Target: large ribosomal subunit protein uL14 from Cytomitobacter.

Target sequence: MIYKETILNVADNSGAKKVKCFNMGSRNGDARVGHKIRVSVRRAEPNANVKEGEVHYAVIVRTKSMIYRKNGLKWRSGDNAVVLVDAKGKMLGTRVLGCVARESGATDSAITSRALKVY

Starting binder, a 68-residue minibinder and the first template: PSKKELRRMLLEIARYPESEWRRRFKRILKVFSSYEVSKVLMELEEYFSDDDFNRMIDIVLELRAENQ

The two are predicted to dock like this:
């Protein structure tokens, strides 16, 4: 489960490497793949356009938590990861790194179209 | 413009109707960067309701996207 204060990897090429979720908008305080959440940057590449402490929106693309799909299949990832987006929903990066859950494209299909592997 | 002045301005916003918040944030963002504003707003999270805080963060991020 992703909760307030969860540290997540960044699965895009924006320059951010680690972010902390400070708000999910969820009633029970958790968030799922495909949800837009609010994060602050905890680690970034030295010369990246994003800085530590910056606040951004992000969309969850992978979680360690099990996802239960309508067809009875289950899926989970080895890590928790997001991609950064702006208020208009546009990704800050141009490329998604690693695998993404198919559910992440429910908010913005560009995420799944830029991914090498979708589960 | 100082961090103490920014802190006071942000705390004061919640005393106005929500319909005025966007205009007031626009004025603040003419003086302070969106980075400075969001950073200080994160430090003030405990002084606002969750709904107010989330709306304030959204306003700042929306205004930042409009200026790009």
């Amino acid at each position: 489960m992703i909760y307030k204060e969860t540290i997540l990897n960044v699965a895009d090429n924006s320059g951010a490497k680690k972010v902390k979720c400070f708000n999910m908008g969820s009633r029970n305080g958790d968030a799922r793949v495909g949800h837009k959440i609010r994060v602050s940057v905890r680690r970034a590449e030295p010369n990246a356009n994003v800085k530590e402490g910056e606040v951004h929106y992000a969309v969850i693309v992978r979680t360690k938590s099990m996802i239960y799909r309508k067809n009875g299949l289950k899926w989970r990832s080895g890590d928790n990861a997001v991609v950064l987006v702006d208020a208009k929903g546009k990704m800050l990066g141009t490329r998604v790194l690693g695998c993404v859950a198919r559910e992440s494209g429910a908010t913005d299909s560009a995420i799944t179209s830029r991914a090498l592997k979708v589960y | 413009p100082s961090k103490k002045e920014l802190r006071r301005m942000l705390l004061e916003i919640a005393r106005y109707p929500e319909s005025e918040w966007r205009r007031r944030f626009k004025r603040i963002l003419k003086v302070f960067s969106s980075y400075e504003v969001s950073k200080v707003l994160m430090e003030l999270e405990e002084y606002f309701s969750d709904d107010d805080f989330n709306r304030m963060i959204d306003i700042v991020l929306e205004l930042r996207a409009e200026n790009q």

Every structure described here, and every gain, loss or absence of effect in binding, is a computational estimate and not a laboratory measurement.

The first mutant carried two changes, Ser38Gln and Phe53Gln. In the template, binder Ser38 on helix 3 packed against target Val55, and binder Phe53 on helix 4 packed against target Phe22, both strand residues. The double mutant was a far poorer predicted binder, so the template stayed as it was. The model gave no dependable placement for either glutamine, so the loss cannot be divided between them. Putting polar amides where the target offers nonpolar side chains is a plausible cause.

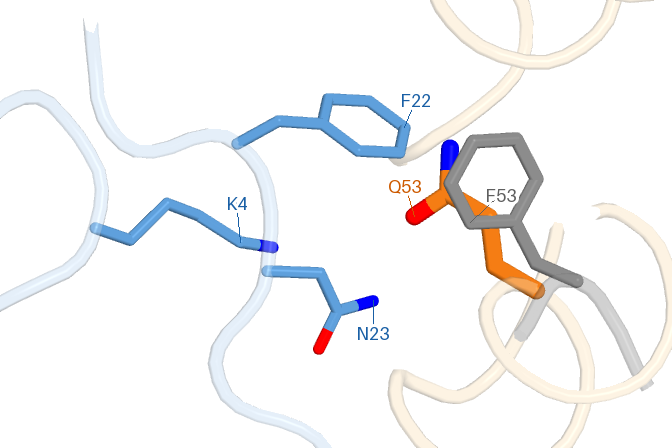
Close-up of Phe53Gln near target Lys4, Phe22 and Asn23, with the old side chain in gray, the new one in orange and the target's residues in blue. These views use one predicted model apiece and draw its polar contacts as dashes; some don't hold up in repeat predictions, and the text doesn't count them.

The next mutant paired Asp58Ser with Ala65Leu, both on helix 4. Asp58 had formed a salt bridge with target Arg38 and a hydrogen bond to target Tyr57, while Ala65 only grazed Ala87 and Lys88 in a target loop. By the model, this mutant was much less likely to bind, and the template was kept. No reliable bound arrangement emerged. Serine has no charge with which to answer Arg38, which may have contributed, but the added bulk of Leu65 came at the same time and the two effects cannot be separated.

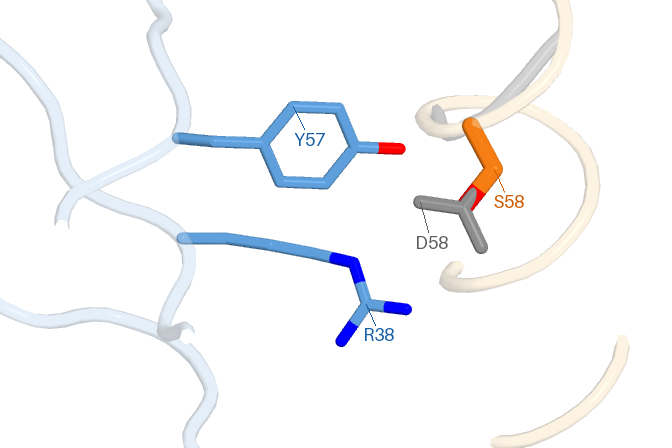
Close-up of Asp58Ser, laid onto the earlier design's pose, with target Arg38 and Tyr57.

Glu46Asp was a single change on helix 3. Glu46 had no steady contact with the target, and aspartate keeps the negative charge on a shorter side chain. Predicted binding was essentially unchanged, and the template was not replaced. Asp46 made no steady contact either, which fits a position that takes little direct part in the interface.

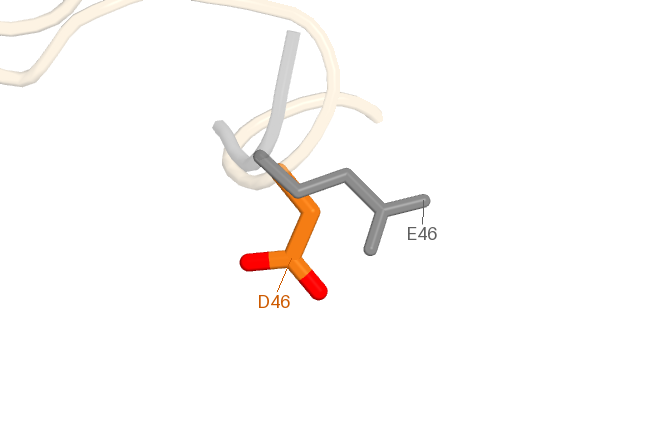
Close-up of Glu46Asp, where no target residue is close enough to be drawn.

Two changes followed together, Ser38Ala and Arg64Tyr. Ser38 packed against target Val55. Arg64, on helix 4, used its side chain to hydrogen-bond to the backbone of Val55 and also bonded to target His56. The mutant was expected to have greatly reduced affinity, and the template remained in place. With no trustworthy pose, neither change can be blamed alone. Tyrosine does lack arginine's positive charge and its several hydrogen-bonding groups, so lost polar contacts are one possible reason.

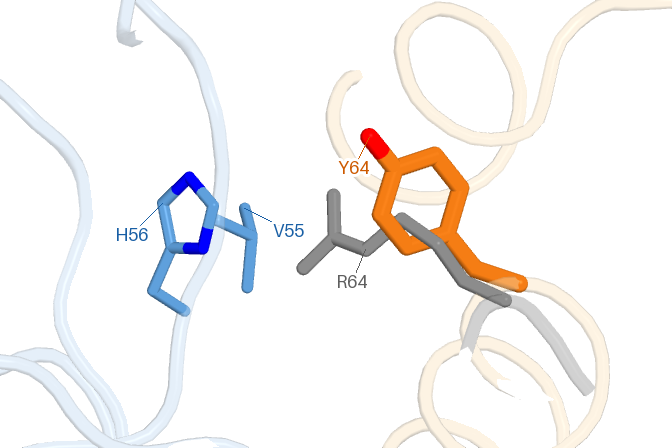
Close-up of Arg64Tyr with target Val55 and His56.

Ala65Gly then tested position 65 by itself. The alanine's contact with target Ala87 and Lys88 was slight, and glycine removes its only side-chain carbon. Computed binding went down, a plain loss but not a collapse, and alanine was retained. Gly65 had no steady contact with the target. The likely reason is the missing methyl group, a small nonpolar surface that seems to have been useful at this edge.

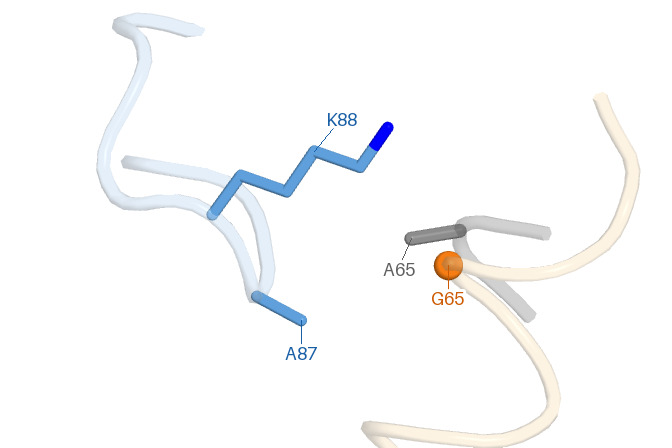
Close-up of Ala65Gly with target Ala87 and Lys88.

Tyr35His changed a helix 3 residue that packed on target Gly53 and Glu54 and hydrogen-bonded through its side chain to the backbone of target Glu52. The mutant was predicted to bind about as well as the template, which was carried on with its tyrosine. His35 kept only the packing on Glu54. Since the other contacts vanished without a predicted penalty, they probably counted for little in this version of the binder.

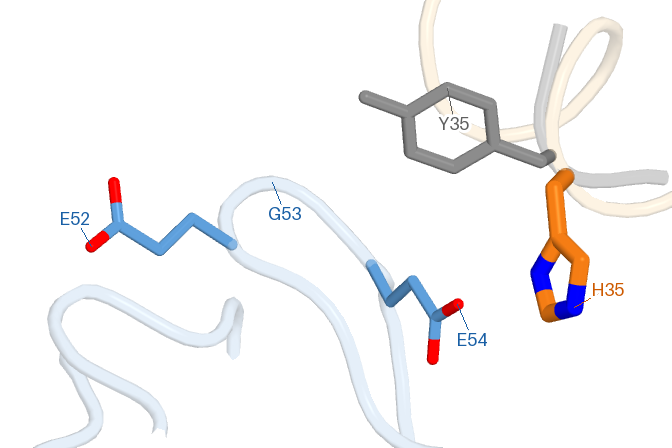
Close-up of Tyr35His with target Glu52, Gly53 and Glu54.

Arg64Ser returned to position 64, this time with nothing else altered. The arginine's hydrogen bonds to the Val55 backbone and to His56 were at stake. The result was a poorer predicted binder, by a clear margin, and Arg64 stayed. Ser64 made no steady contact with the target. Serine can hydrogen-bond, but it is much shorter than arginine and probably could not reach the same partners.

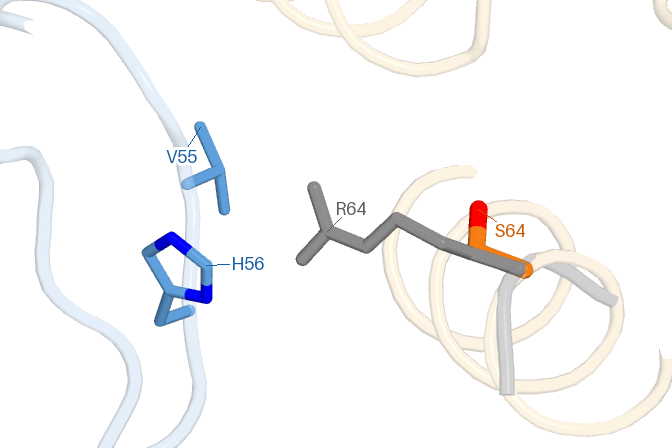
Close-up of Arg64Ser with target Val55 and His56.

Glu45Arg reversed a charge on helix 3. Glu45 had formed a salt bridge with Lys4, in a target loop, and arginine would set positive beside positive. Predicted binding improved, and this mutant became the new template, with Arg45 carried forward. The contacts do not explain the gain. Arg45 lay close to Lys4 with a like charge, which should be unfavorable. Elsewhere, binder Ile57 gained packing on target Val55, while Tyr35 lost Gly53 and Asn54 lost Arg38.

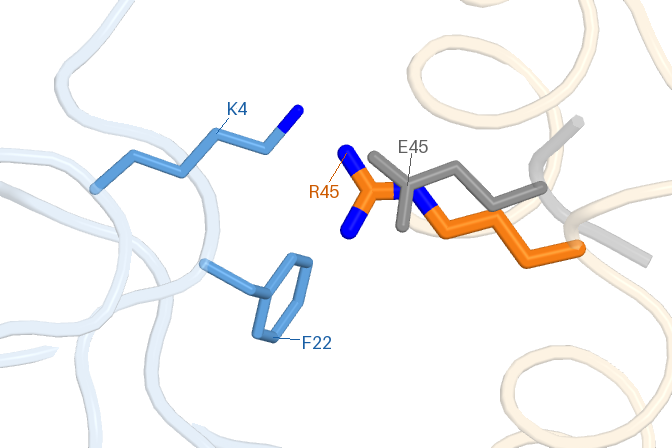
Close-up of Glu45Arg with target Lys4 and Phe22.

On this new template, Ser38Leu and Lys39Phe were made together. Ser38 still packed on target Val55, and its helix 3 neighbor Lys39 packed on target Gly53. The double mutant was a far poorer predicted binder, and both changes were dropped. The model found no convincing pose. Two large nonpolar side chains had arrived at once, in place of a small polar one and a charged one, and this mutant cannot show which of them did the harm.

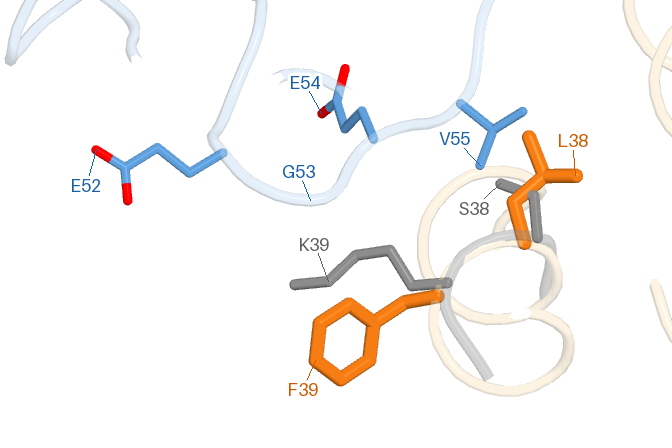
Close-up of Ser38Leu and Lys39Phe, laid onto the earlier design's pose, with target Glu52, Gly53, Glu54 and Val55.

Ile57Phe enlarged a nonpolar side chain on helix 4 that packed on target Val55. Phenylalanine is also nonpolar, but it is bulkier and carries a flat ring. Affinity was expected to fall sharply, so Ile57 was kept. The bound arrangement was no longer predicted with confidence. Size is the probable difficulty, since the nonpolar character was preserved.

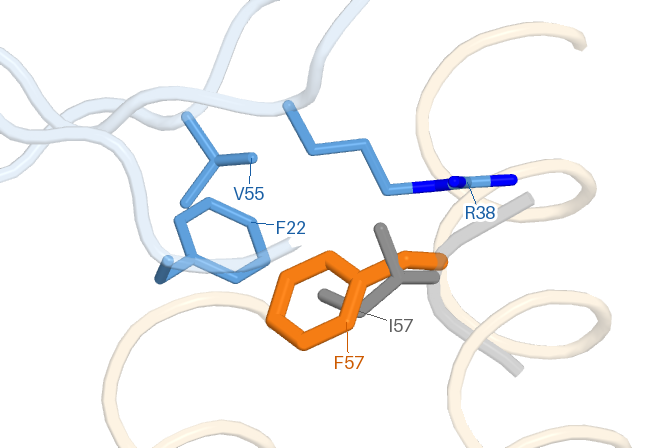
Close-up of Ile57Phe with target Phe22, Arg38 and Val55.

Leu61Asn placed a polar amide on helix 4 where leucine had packed on target Val55 and Tyr57. By the model, the mutant was far less likely to bind, and the template kept its leucine. Asn61 had no dependable position against the target. Asparagine is close to leucine in size but polar, so the loss of nonpolar contact is the likeliest explanation.

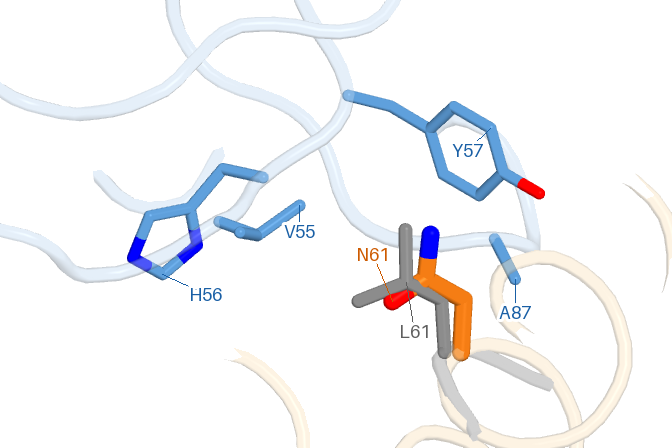
Close-up of Leu61Asn, laid onto the earlier design's pose, with target Val55, His56, Tyr57 and Ala87.

Phe53Met exchanged an aromatic side chain for a flexible nonpolar one. Phe53 packed on target Phe22. Computed binding was plainly reduced, and Phe53 was retained. Met53 left Phe22 and made only marginal contact with target Asn23. Binder Asp50 gained packing on Asn23, and Asn54 on Arg38, but these did not make up the difference. Methionine has no ring to set against that of Phe22, which may be why it served less well.

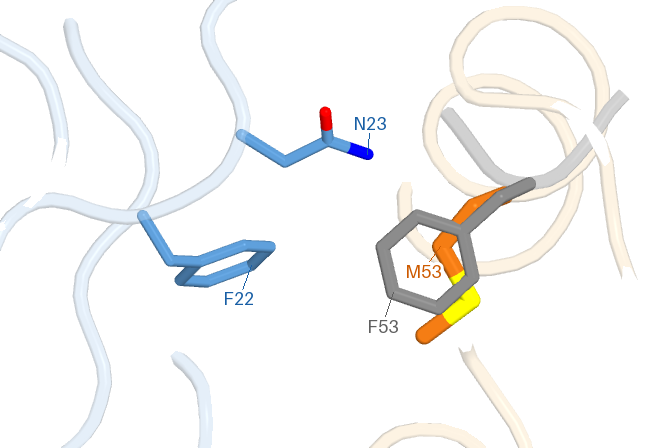
Close-up of Phe53Met with target Phe22 and Asn23.

Ile57Asp put a negative charge at the position that packed on target Val55. The mutant was a much poorer predicted binder, and isoleucine remained in the template. Again there was no reliable pose. A charged group is costly to bury against a nonpolar side chain, and that probably worked against aspartate here.

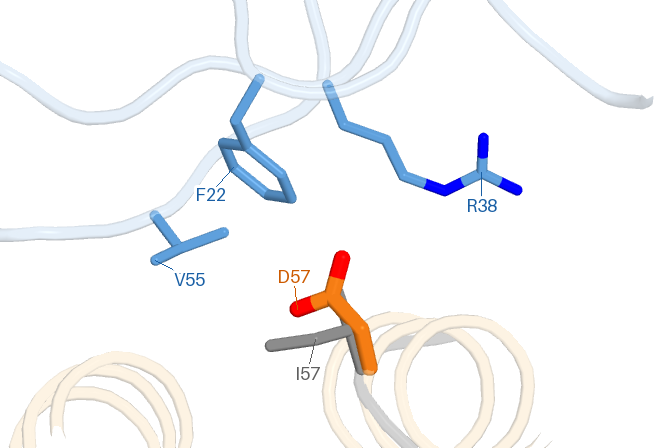
Close-up of Ile57Asp, laid onto the earlier design's pose, with target Phe22, Arg38 and Val55.

Asp50Glu lengthened an acidic side chain on helix 4 by one carbon. In the template, Asp50 had no steady contact with the target. The mutant was expected to show enhanced affinity, and it became the template, now with Arg45 and Glu50. Glu50 formed a salt bridge with target Lys4, and Ala65 gained packing on Ala87. The extra reach probably allowed the acid to meet the lysine, giving Lys4 an opposite charge again.

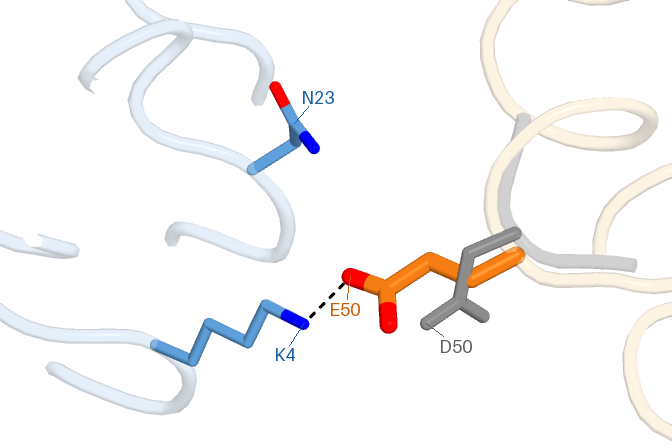
Close-up of Asp50Glu with target Lys4 and Asn23.

Ser38Leu came back, now paired with Asn54Leu. Ser38 packed on target Val55, while Asn54, on helix 4, packed on target Asn23 and hydrogen-bonded to it. The pair made a better predicted binder, and both leucines entered the template. Leu38 packed on Val55. Leu54 gave up the hydrogen bond but packed on both Asn23 and Arg38. Tyr35 gained packing on Lys51 and a hydrogen bond to the Glu52 backbone, and Arg64 gained a hydrogen bond to His56, while Ala65 lost Ala87. Greater nonpolar contact may explain the improvement, though the share due to each leucine is unknown.

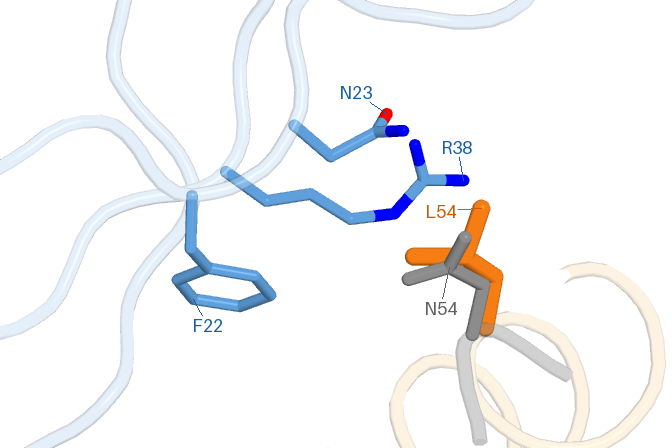
Close-up of Asn54Leu with target Phe22, Asn23 and Arg38.

Phe53Leu tried another nonpolar side chain opposite target Phe22, where Phe53 was packing. Predicted binding was clearly reduced, and the template stood. Leu53 had no steady contact with the target. Ile57 gained packing on Phe22, but Met42 lost its packing on Val55. Like methionine, leucine lacks an aromatic ring, which again seems the simplest reason.

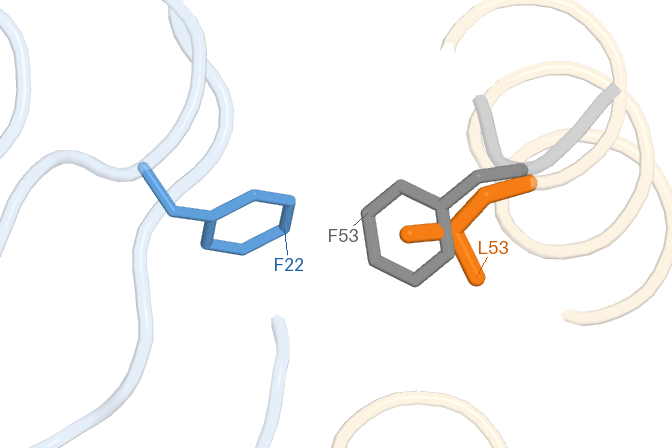
Close-up of Phe53Leu with target Phe22.

That was the last mutant. The best design is therefore the template with Glu45Arg, Asp50Glu, Ser38Leu and Asn54Leu, a far better predicted binder than the starting design, with a confidently modelled interface.

Final binder: PSKKELRRMLLEIARYPESEWRRRFKRILKVFSSYEVLKVLMELREYFSEDDFLRMIDIVLELRAENQ

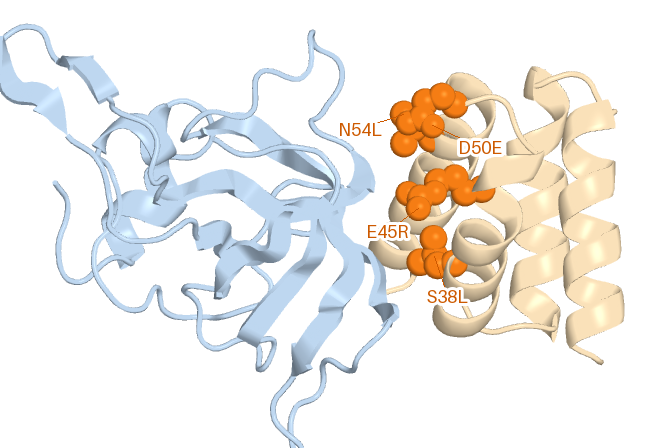
The whole final complex, with the target in pale blue, the binder in pale orange and the side chains that differ from the start as orange spheres.

What does this target want from a binder? The predictions favor a nonpolar center bordered by well-placed polar contacts. Position 53 should be phenylalanine, facing target Phe22; methionine and leucine were both poorer. Position 57 should be isoleucine, since neither a larger ring nor a negative charge was tolerated, and position 61 should be leucine, not a polar amide. Leucines at 38 and 54 are favored as a pair, facing Val55 and Asn23 with Arg38. Leu38 also appeared in the failed mutant with Phe39, so its value may depend on its surroundings.

Around that center, position 64 calls for arginine, to reach the Val55 backbone and His56. Asp58 is worth keeping for its salt bridge with Arg38, although it was only ever changed alongside Ala65. Position 65 favors alanine over glycine, with leucine unresolved. Glutamate at 50 is favored over aspartate, although its salt bridge with Lys4 was not among the clear contacts of the final model. Arginine at 45 is favored too, for reasons the contacts leave open. Tyr35 can be replaced by histidine at little predicted cost, at least in the starting design, and position 46 appears to matter little. The main things to avoid are polar or charged groups against the nonpolar strand residues, excess bulk at 57, and side chains too short to reach their polar partners.